# Designing a minibinder against DinB

How does a small protein grip a surface that is both greasy and polar? The site on damage-inducible protein DinB from Alphaproteobacteria mixes aromatic and aliphatic side chains with histidines, basic residues and exposed backbone. Covering the nonpolar parts releases water, but any polar group buried along with them needs a new partner.

All structures and outcomes here are computed, and none comes from a binding experiment.

The target sequence: MISPDHIRLMAVYNRWQNDSLYGAADSLSDEARRLDRGAFFRSIHETLNHILWADQIWMSRLAGTDAPKVPTIPASASQIDAWEALKAARLDFDQQMIDWSLSVTDADIEGDLSWYSGAAKREVSKPRWVLITHMFNHGTHHRGQVHGMLTAAGAKPDDTDIPFMPQAYSDLL

The starting binder, of 66 residues: QEPKFDLSMLTKRQQRLLLYAWVEGVDAFEVFKEYTGADEETAEIYYEQLIEYFEREYGGFIFPLN

Predicted complex (target, then binder):
Amino acid sequence: MISPDHIRLMAVYNRWQNDSLYGAADSLSDEARRLDRGAFFRSIHETLNHILWADQIWMSRLAGTDAPKVPTIPASASQIDAWEALKAARLDFDQQMIDWSLSVTDADIEGDLSWYSGAAKREVSKPRWVLITHMFNHGTHHRGQVHGMLTAAGAKPDDTDIPFMPQAYSDLL
Amino acid sequence: QEPKFDLSMLTKRQQRLLLYAWVEGVDAFEVFKEYTGADEETAEIYYEQLIEYFEREYGGFIFPLN
Repeated sequence: MISPDHIRLMAVYNRWQNDSLYGAADSLSDEARRLDRGAFFRSIHETLNHILWADQIWMSRLAGTDAPKVPTIPASASQIDAWEALKAARLDFDQQMIDWSLSVTDADIEGDLSWYSGAAKREVSKPRWVLITHMFNHGTHHRGQVHGMLTAAGAKPDDTDIPFMPQAYSDLL
Repeated sequence: QEPKFDLSMLTKRQQRLLLYAWVEGVDAFEVFKEYTGADEETAEIYYEQLIEYFEREYGGFIFPLN
């Protein structure tokens, strides 16, 4: 079981890490961001797109936010083509996730989340806290792939350990 | 007799993309049909077998019922 404080920490940590990776990626050319570097979603640009898409899917089920416009995992990697638009969308969505995290109660974490699974073509129901954990873990996993691609490209993302979170972000808790 | 789907009809990458769609609860039928090259009717039969396979192999482990 997780707590509302844990969710708020993870939402703020995600904001810090997204700012870090997008800032490092912003120092690269568009060609360098799109270069296939062998990651599962190939490039920095594609992997960042997929992370946003997955956050949008889960948040739509957890908090009723807008679902992403593209319907499939392969398409997720290219949902927003322009780099400046992708940056703006990530920043806006990080704020939506933080706003949600400030309103979450114990009741919102307990019990099951039910949603329509397009894959199963039926309603499914799973423990809410497990799905919240999955959303944050999924983001951290793919950010690890982006971090590796960025350092290989000569960019300089921030440290990743939660205890190193800068004061500006920890003040949001 | 129902046509039989075999995972070897897909590349490892295609298998993983379809598994991720199943984990994320996202419909992947059109993607799956494209990957197999099967017609609509055959793809529907194959897709049902794929979903059954995922539920058998991963359903309890990823989302335990206990």

Each mutant is made from, and compared with, the parent sequence, meaning the best design so far. Mutations are always in the binder.

## 1. Y20F/V31L

What happens when Y20 loses its hydroxyl and V31 grows to leucine? The pair is predicted to be deleterious. In the parent, Y20 of helix 1 rests against target F40, and V31 of helix 2 against target T72 and P74. Both replacements are conservative, yet the mutant cannot be placed reliably on the target, and either could be responsible.

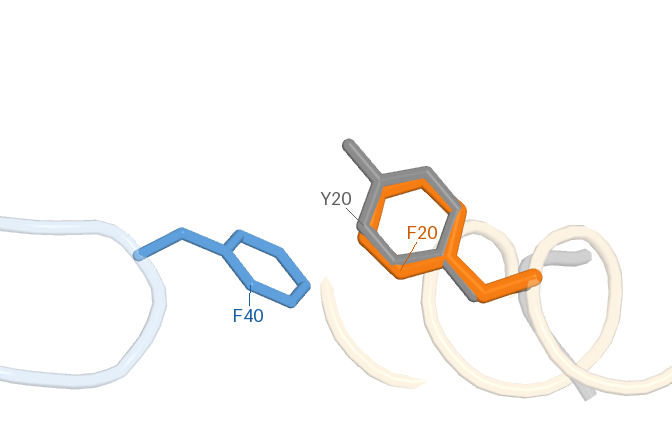
Y20F beside target F40, with the old side chain gray, the new one orange and target residues blue, as in all the close-ups. Each close-up shows one of several predicted models, with close polar atoms joined by dashes; the text goes by what most predictions agree on, which may be fewer bonds.

## 2. V23P/V31Y

And if two valines become a proline and a tyrosine? The modelled interface deteriorates sharply, leaving no dependable binding geometry. V23 only grazes target W58 and H134, but it lies in helix 1, where proline would remove a backbone hydrogen-bond donor. Tyrosine may also be too bulky for the spot V31 fills against target T72 and P74.

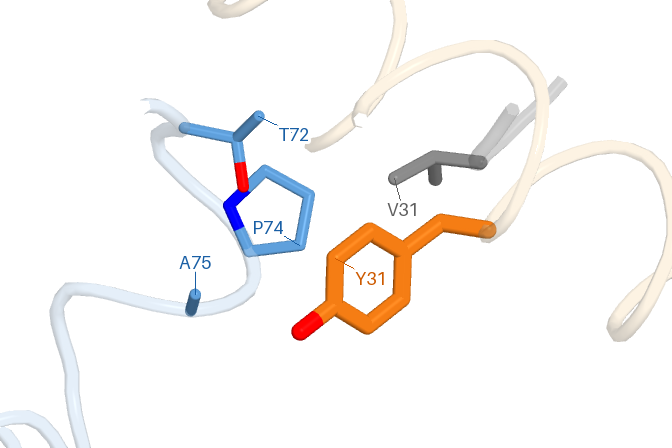
V31Y with target T72, P74 and A75.

## 3. R13Q/W22F/V23I

How does helix 1 take three substitutions, two of them like for like? They are computed to be unfavorable, and the mutant's position is uncertain. Parent R13 hydrogen-bonds to the backbone of target F40, W22 lies against target A119, and V23 brushes target W58 and H134. Glutamine has less reach than arginine and phenylalanine less surface than tryptophan, but no single mutation can be blamed.

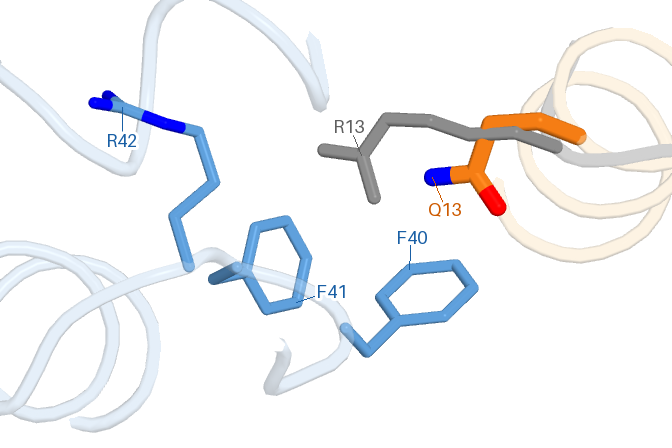
R13Q near target F40, F41 and R42.

## 4. Y20Q

What does trading the ring at position 20 for an amide do? It is predicted to be neutral. Q20 touches target I73 instead of F40. Elsewhere, binder V26 gains contact with target I73, binder V26 and Y47 both hydrogen-bond to the backbone of target A119, and binder F63 leaves target K126. The ring appears dispensable, though the parent sequence stays.

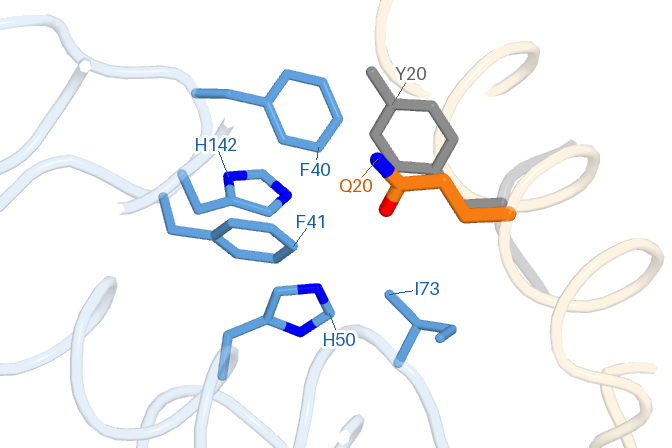
Y20Q among target F40, F41, H50, I73 and H142.

## 5. R13H/Y47K/F63N

What follows from changing helix 1, helix 3 and the tail at once? The combination is predicted to destabilize the complex greatly, and no clear arrangement emerges. Histidine may fall short of the target F40 backbone that R13 reaches. Y47 only skims target A119 and K121, but lysine there could repel K121. Asparagine seems a poor substitute for F63, which covers target K126, V130 and L131. The effects cannot be separated.

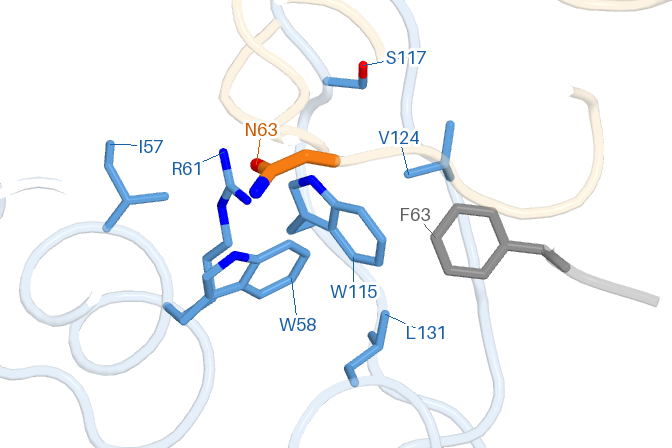
F63N, laid onto the parent's pose, with target residues including W115, V124 and L131.

## 6. R13W/R16E/Y20E

Suppose one face of helix 1 receives a tryptophan and two glutamates? The modelled interface improves, and this mutant becomes the parent sequence. W13 keeps the hydrogen bond to the backbone of target F40 and adds contact with that residue, while E16 leans on F40 as R16 did. E20 leaves F40, touches target I73 and hydrogen-bonds to target H50 and H138, natural partners for a carboxylate. Binder L17 now meets target I73 and P74, binder V26 reaches I73, and binder F63 loses target K126. The gain belongs to the three mutations together.

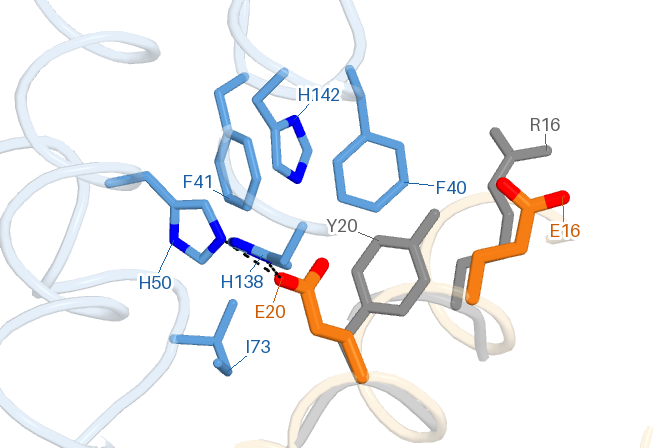
Y20E and R16E with target F40, F41, H50, I73, H138 and H142.

## 7. F61L

How much does the ring at binder position 61 matter? Exchanging it for leucine is predicted to be neutral. F61, in the tail loop, lies against target K126 and V130, whereas L61 makes no lasting contact. That particular contact probably contributes little, and the parent is kept.

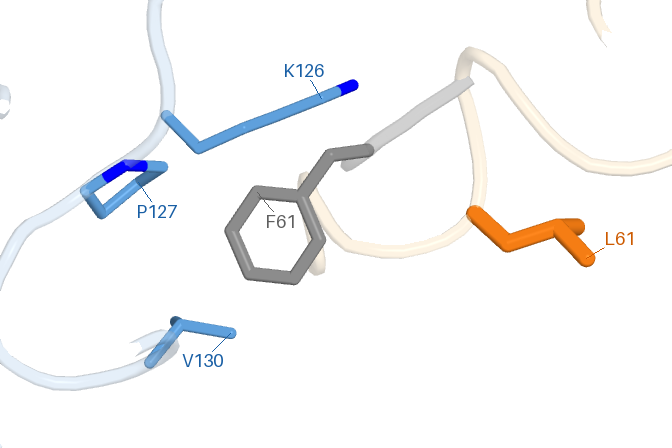
F61L near target K126, P127 and V130.

## 8. E20P

What does proline do at position 20? It is computed to be highly unfavorable, with no trustworthy placement of the binder. Proline cannot reproduce the hydrogen bonds from E20 to target H50 and H138, and it may also kink helix 1. This mutant cannot distinguish the two explanations.

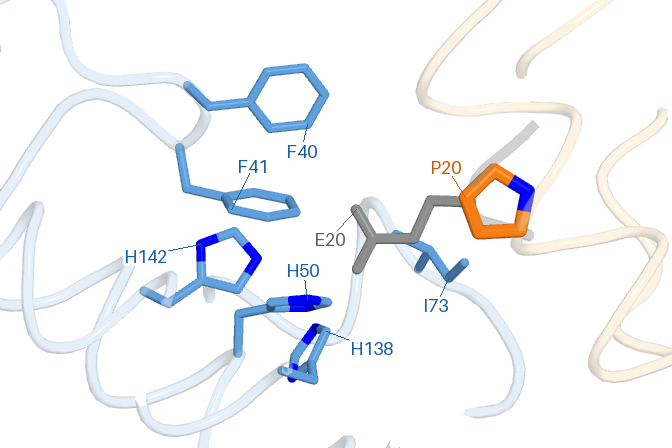
E20P with target F40, F41, H50, I73, H138 and H142.

## 9. L17T/G25Y/D27H

What if L17 becomes polar while the loop after helix 1 gains two rings? This mutant is predicted to be strongly deleterious, and its docking is unresolved. Threonine offers target I73 and P74 less nonpolar surface than L17. G25 bonds through its backbone to target R61 and G118, a close approach that tyrosine might obstruct. Histidine gives up the charge with which D27, lying against G118, pairs with target K121. Any of these could matter.

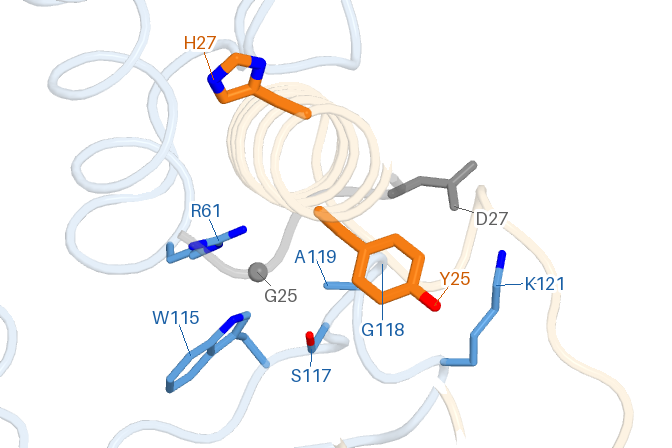
G25Y and D27H, laid onto the parent's pose, with target R61, W115, S117, G118, A119 and K121.

## 10. W13D

How does a small acid compare with tryptophan at position 13? Aspartate is predicted to destabilize the complex severely, and the binder finds no convincing position. W13 both covers target F40 and hydrogen-bonds to its backbone. Arginine makes such a bond too, so a long side chain with a donor probably suits this spot. Aspartate has neither the reach nor the donor.

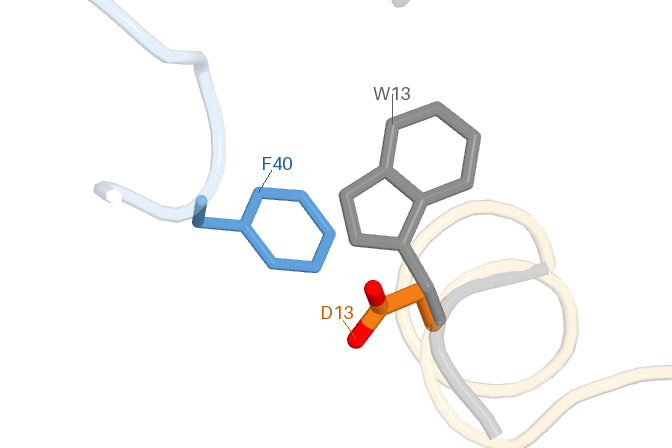
W13D, laid onto the parent's pose, beside target F40.

## 11. E20Y

What happens when position 20 returns to its original tyrosine? The modelled interface deteriorates badly, with no reliable geometry left. The carboxylate that bonds to target H50 and H138 is gone, and since this mutation stands alone, it shows that E20 matters in this parent. Tyrosine is tolerated alongside R13 and R16 in the starting design, so its cost seems to depend on its neighbors.

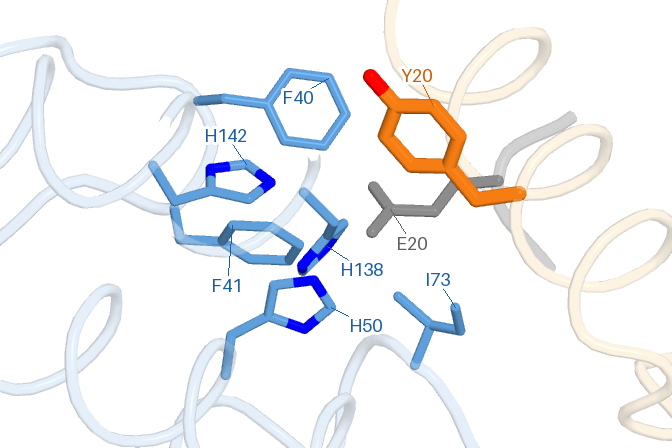
E20Y among target F40, F41, H50, I73, H138 and H142.

## 12. E24R/G59R/L65R

What do three added arginines bring? They are computed to be very unfavorable, leaving the arrangement of the complex in doubt. E24, at the end of helix 1, hydrogen-bonds to target W58 and H134, touches target I73, and bonds through its backbone to target R61. Arginine there would put positive charge near R61, and R59 would do likewise near target K126, which the G59 backbone binds. L65 has no persistent contact. Repulsion is plausible but untested on its own.

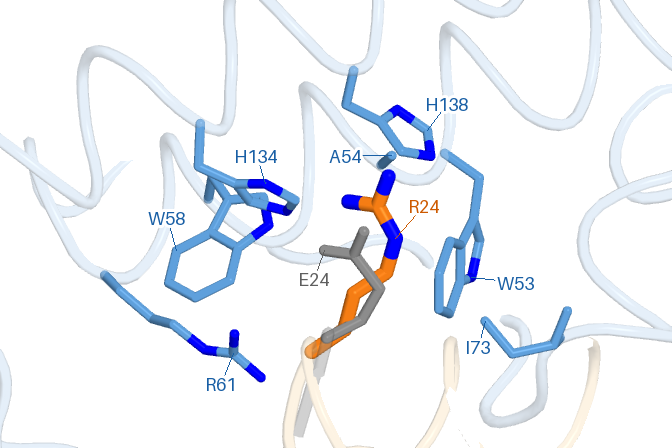
E24R, laid onto the parent's pose, with target W53, A54, W58, R61, I73, H134 and H138.

## 13. G25D/D27Y/Y47F

And if the loop's aspartate moves to position 25, tyrosine takes its place, and Y47 loses its hydroxyl? The set is predicted to be deleterious. D25 keeps the backbone bond to target R61 and adds hydrogen bonds to target W115 and S117, but loses the bond to target G118. Y27 forfeits the salt bridge with target K121 and scarcely reaches target P71 and T72. F47 touches target A119 but cannot bond to its backbone, and binder W22 and V26 lose their hold on A119 too. Binder E24 and V26 gain contacts with target H134 and I57 respectively, yet the losses around G118 and A119 seem to weigh more.

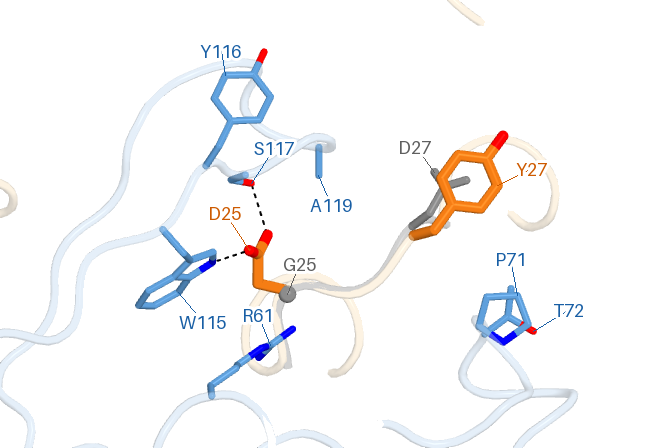
G25D and D27Y with target R61, P71, T72, W115, Y116, S117 and A119.

## 14. I51V/L65P

What comes of trimming I51 in helix 3 and putting proline in the tail? The pair is predicted to be beneficial and is carried into the parent sequence. I51 grazes target A119 and A120, V51 grazes A119 and R122, and position 65 has no steady contact before or after. These contacts do not explain the gain. Binder W22 newly meets target A120 and binder E24 meets target W53, which may reflect a subtle reseating.

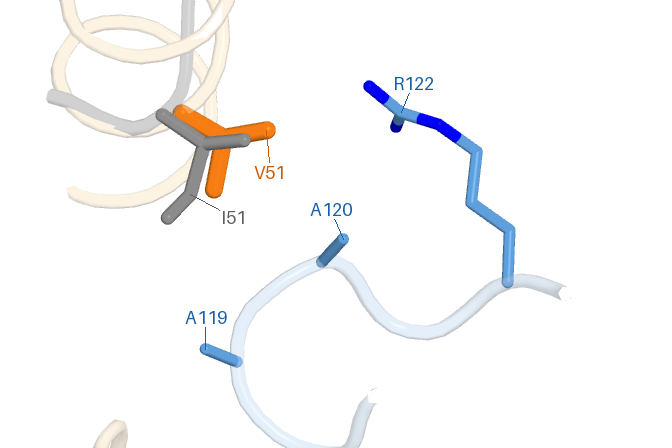
I51V near target A119, A120 and R122.

## 15. E20F/F29L/Y47A

What results from adding a ring at position 20 and removing rings at 29 and 47? The modelled interface deteriorates greatly, and the binder's placement becomes unreliable. Phenylalanine cannot make E20's hydrogen bonds to target H50 and H138, and alanine cannot make Y47's to the backbone of target A119. F29, in helix 2, hardly touches target K121. Losing E20 could suffice, judging by mutants 8 and 11, though it is not isolated here.

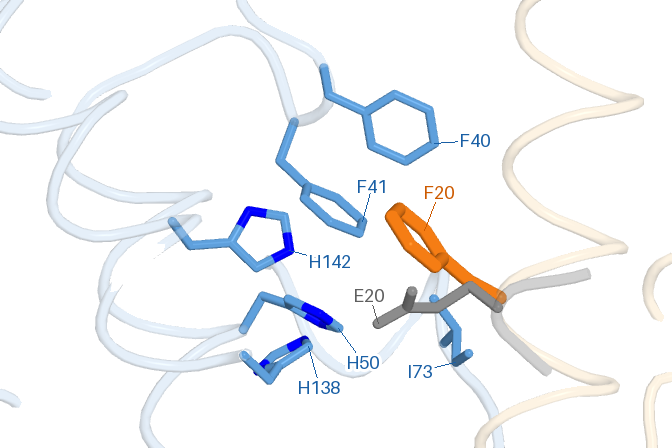
E20F with target F40, F41, H50, I73, H138 and H142.

## 16. E24F

What happens when phenylalanine replaces the glutamate at position 24? It is predicted to stabilize the complex, giving a new parent sequence. E24 hydrogen-bonds to target W58, H134 and H138 while lying against target W53, W58 and I73. F24 surrenders those side-chain bonds, keeps the backbone bond to target R61, and nestles among target W53, A54, I57, W58, I73 and H138. The pocket is largely nonpolar, so filling it with a ring probably pays more than hydrogen bonds that require burying a charge.

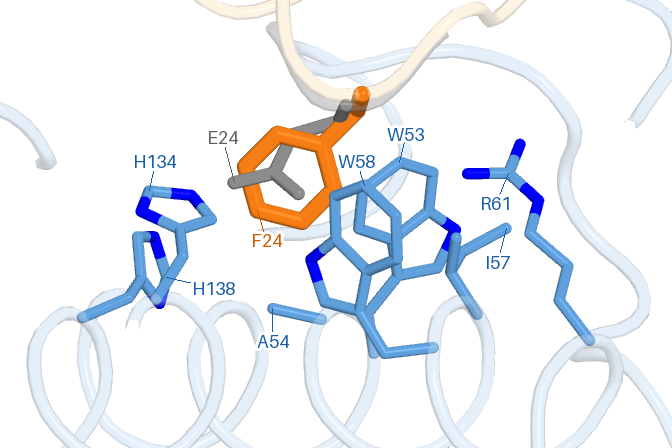
E24F among target W53, A54, I57, W58, R61, H134 and H138.

## 17. E48K

What does reversing a charge on helix 3 do? The mutation is predicted to be neutral. Neither E48 nor K48 keeps up any contact with the target, which probably explains the indifference. The parent sequence is retained.

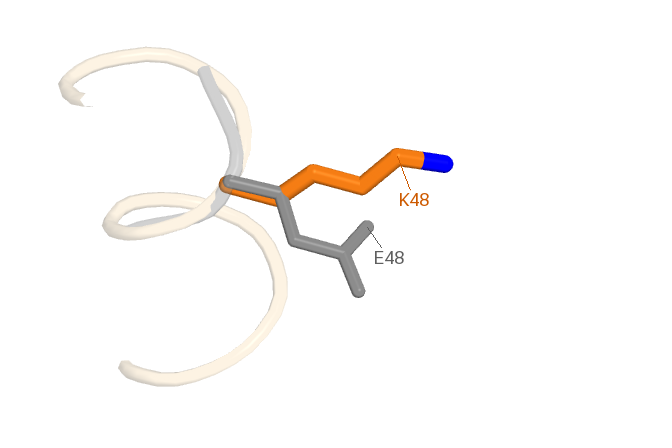
E48K, with no target residue close enough to be drawn.

## What DinB wants from a binder

The best design is mutant 16, carrying R13W/R16E/Y20E/E24F/I51V/L65P. It is predicted to be far more favorable than the starting binder, with a confidently modelled interface.

Its sequence: QEPKFDLSMLTKWQQELLLEAWVFGVDAFEVFKEYTGADEETAEIYYEQLVEYFEREYGGFIFPPN

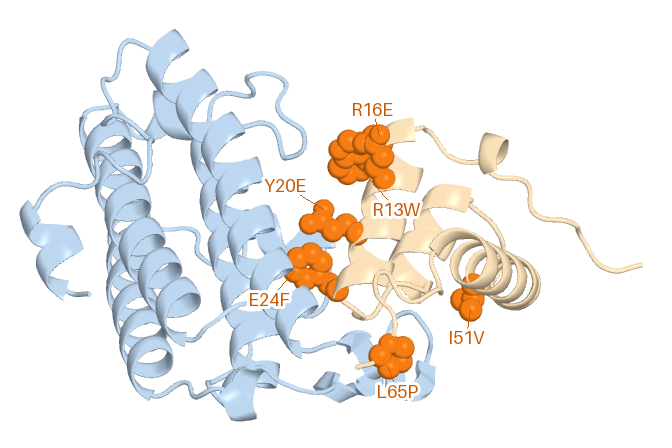
The final complex, with the target pale blue, the binder pale orange and side chains that differ from the start as orange spheres.

The predictions favor a binder anchored by helix 1. Position 13 suits a large hydrogen-bond donor such as tryptophan, which lies against target F40 alongside binder E16. Position 20 favors glutamate facing target H50 and H138, while position 24 favors phenylalanine in the pocket lined by target W53, I57 and W58. One helical turn thus separates a place that rewards a carboxylate from one that rewards its replacement by a ring.

Other positions are supported mainly by their modelled contacts. Binder L17, V26 and V31 cover the target stretch from T72 to P74. Binder G25, V26 and Y47 bond to the backbone of target G118 and A119, binder E55 pairs with target R122, and binder F63 rests on target V130. Binder positions 48 and 61 tolerate the substitutions tried.

The predictions argue against aspartate at 13 and, once W13 and E16 are present, proline or tyrosine at 20. Less certainly, since these mutations come only in combination, they disfavor larger side chains at 25 and 31, loss of the Y47 hydroxyl, and positive charge beside the target's basic residues.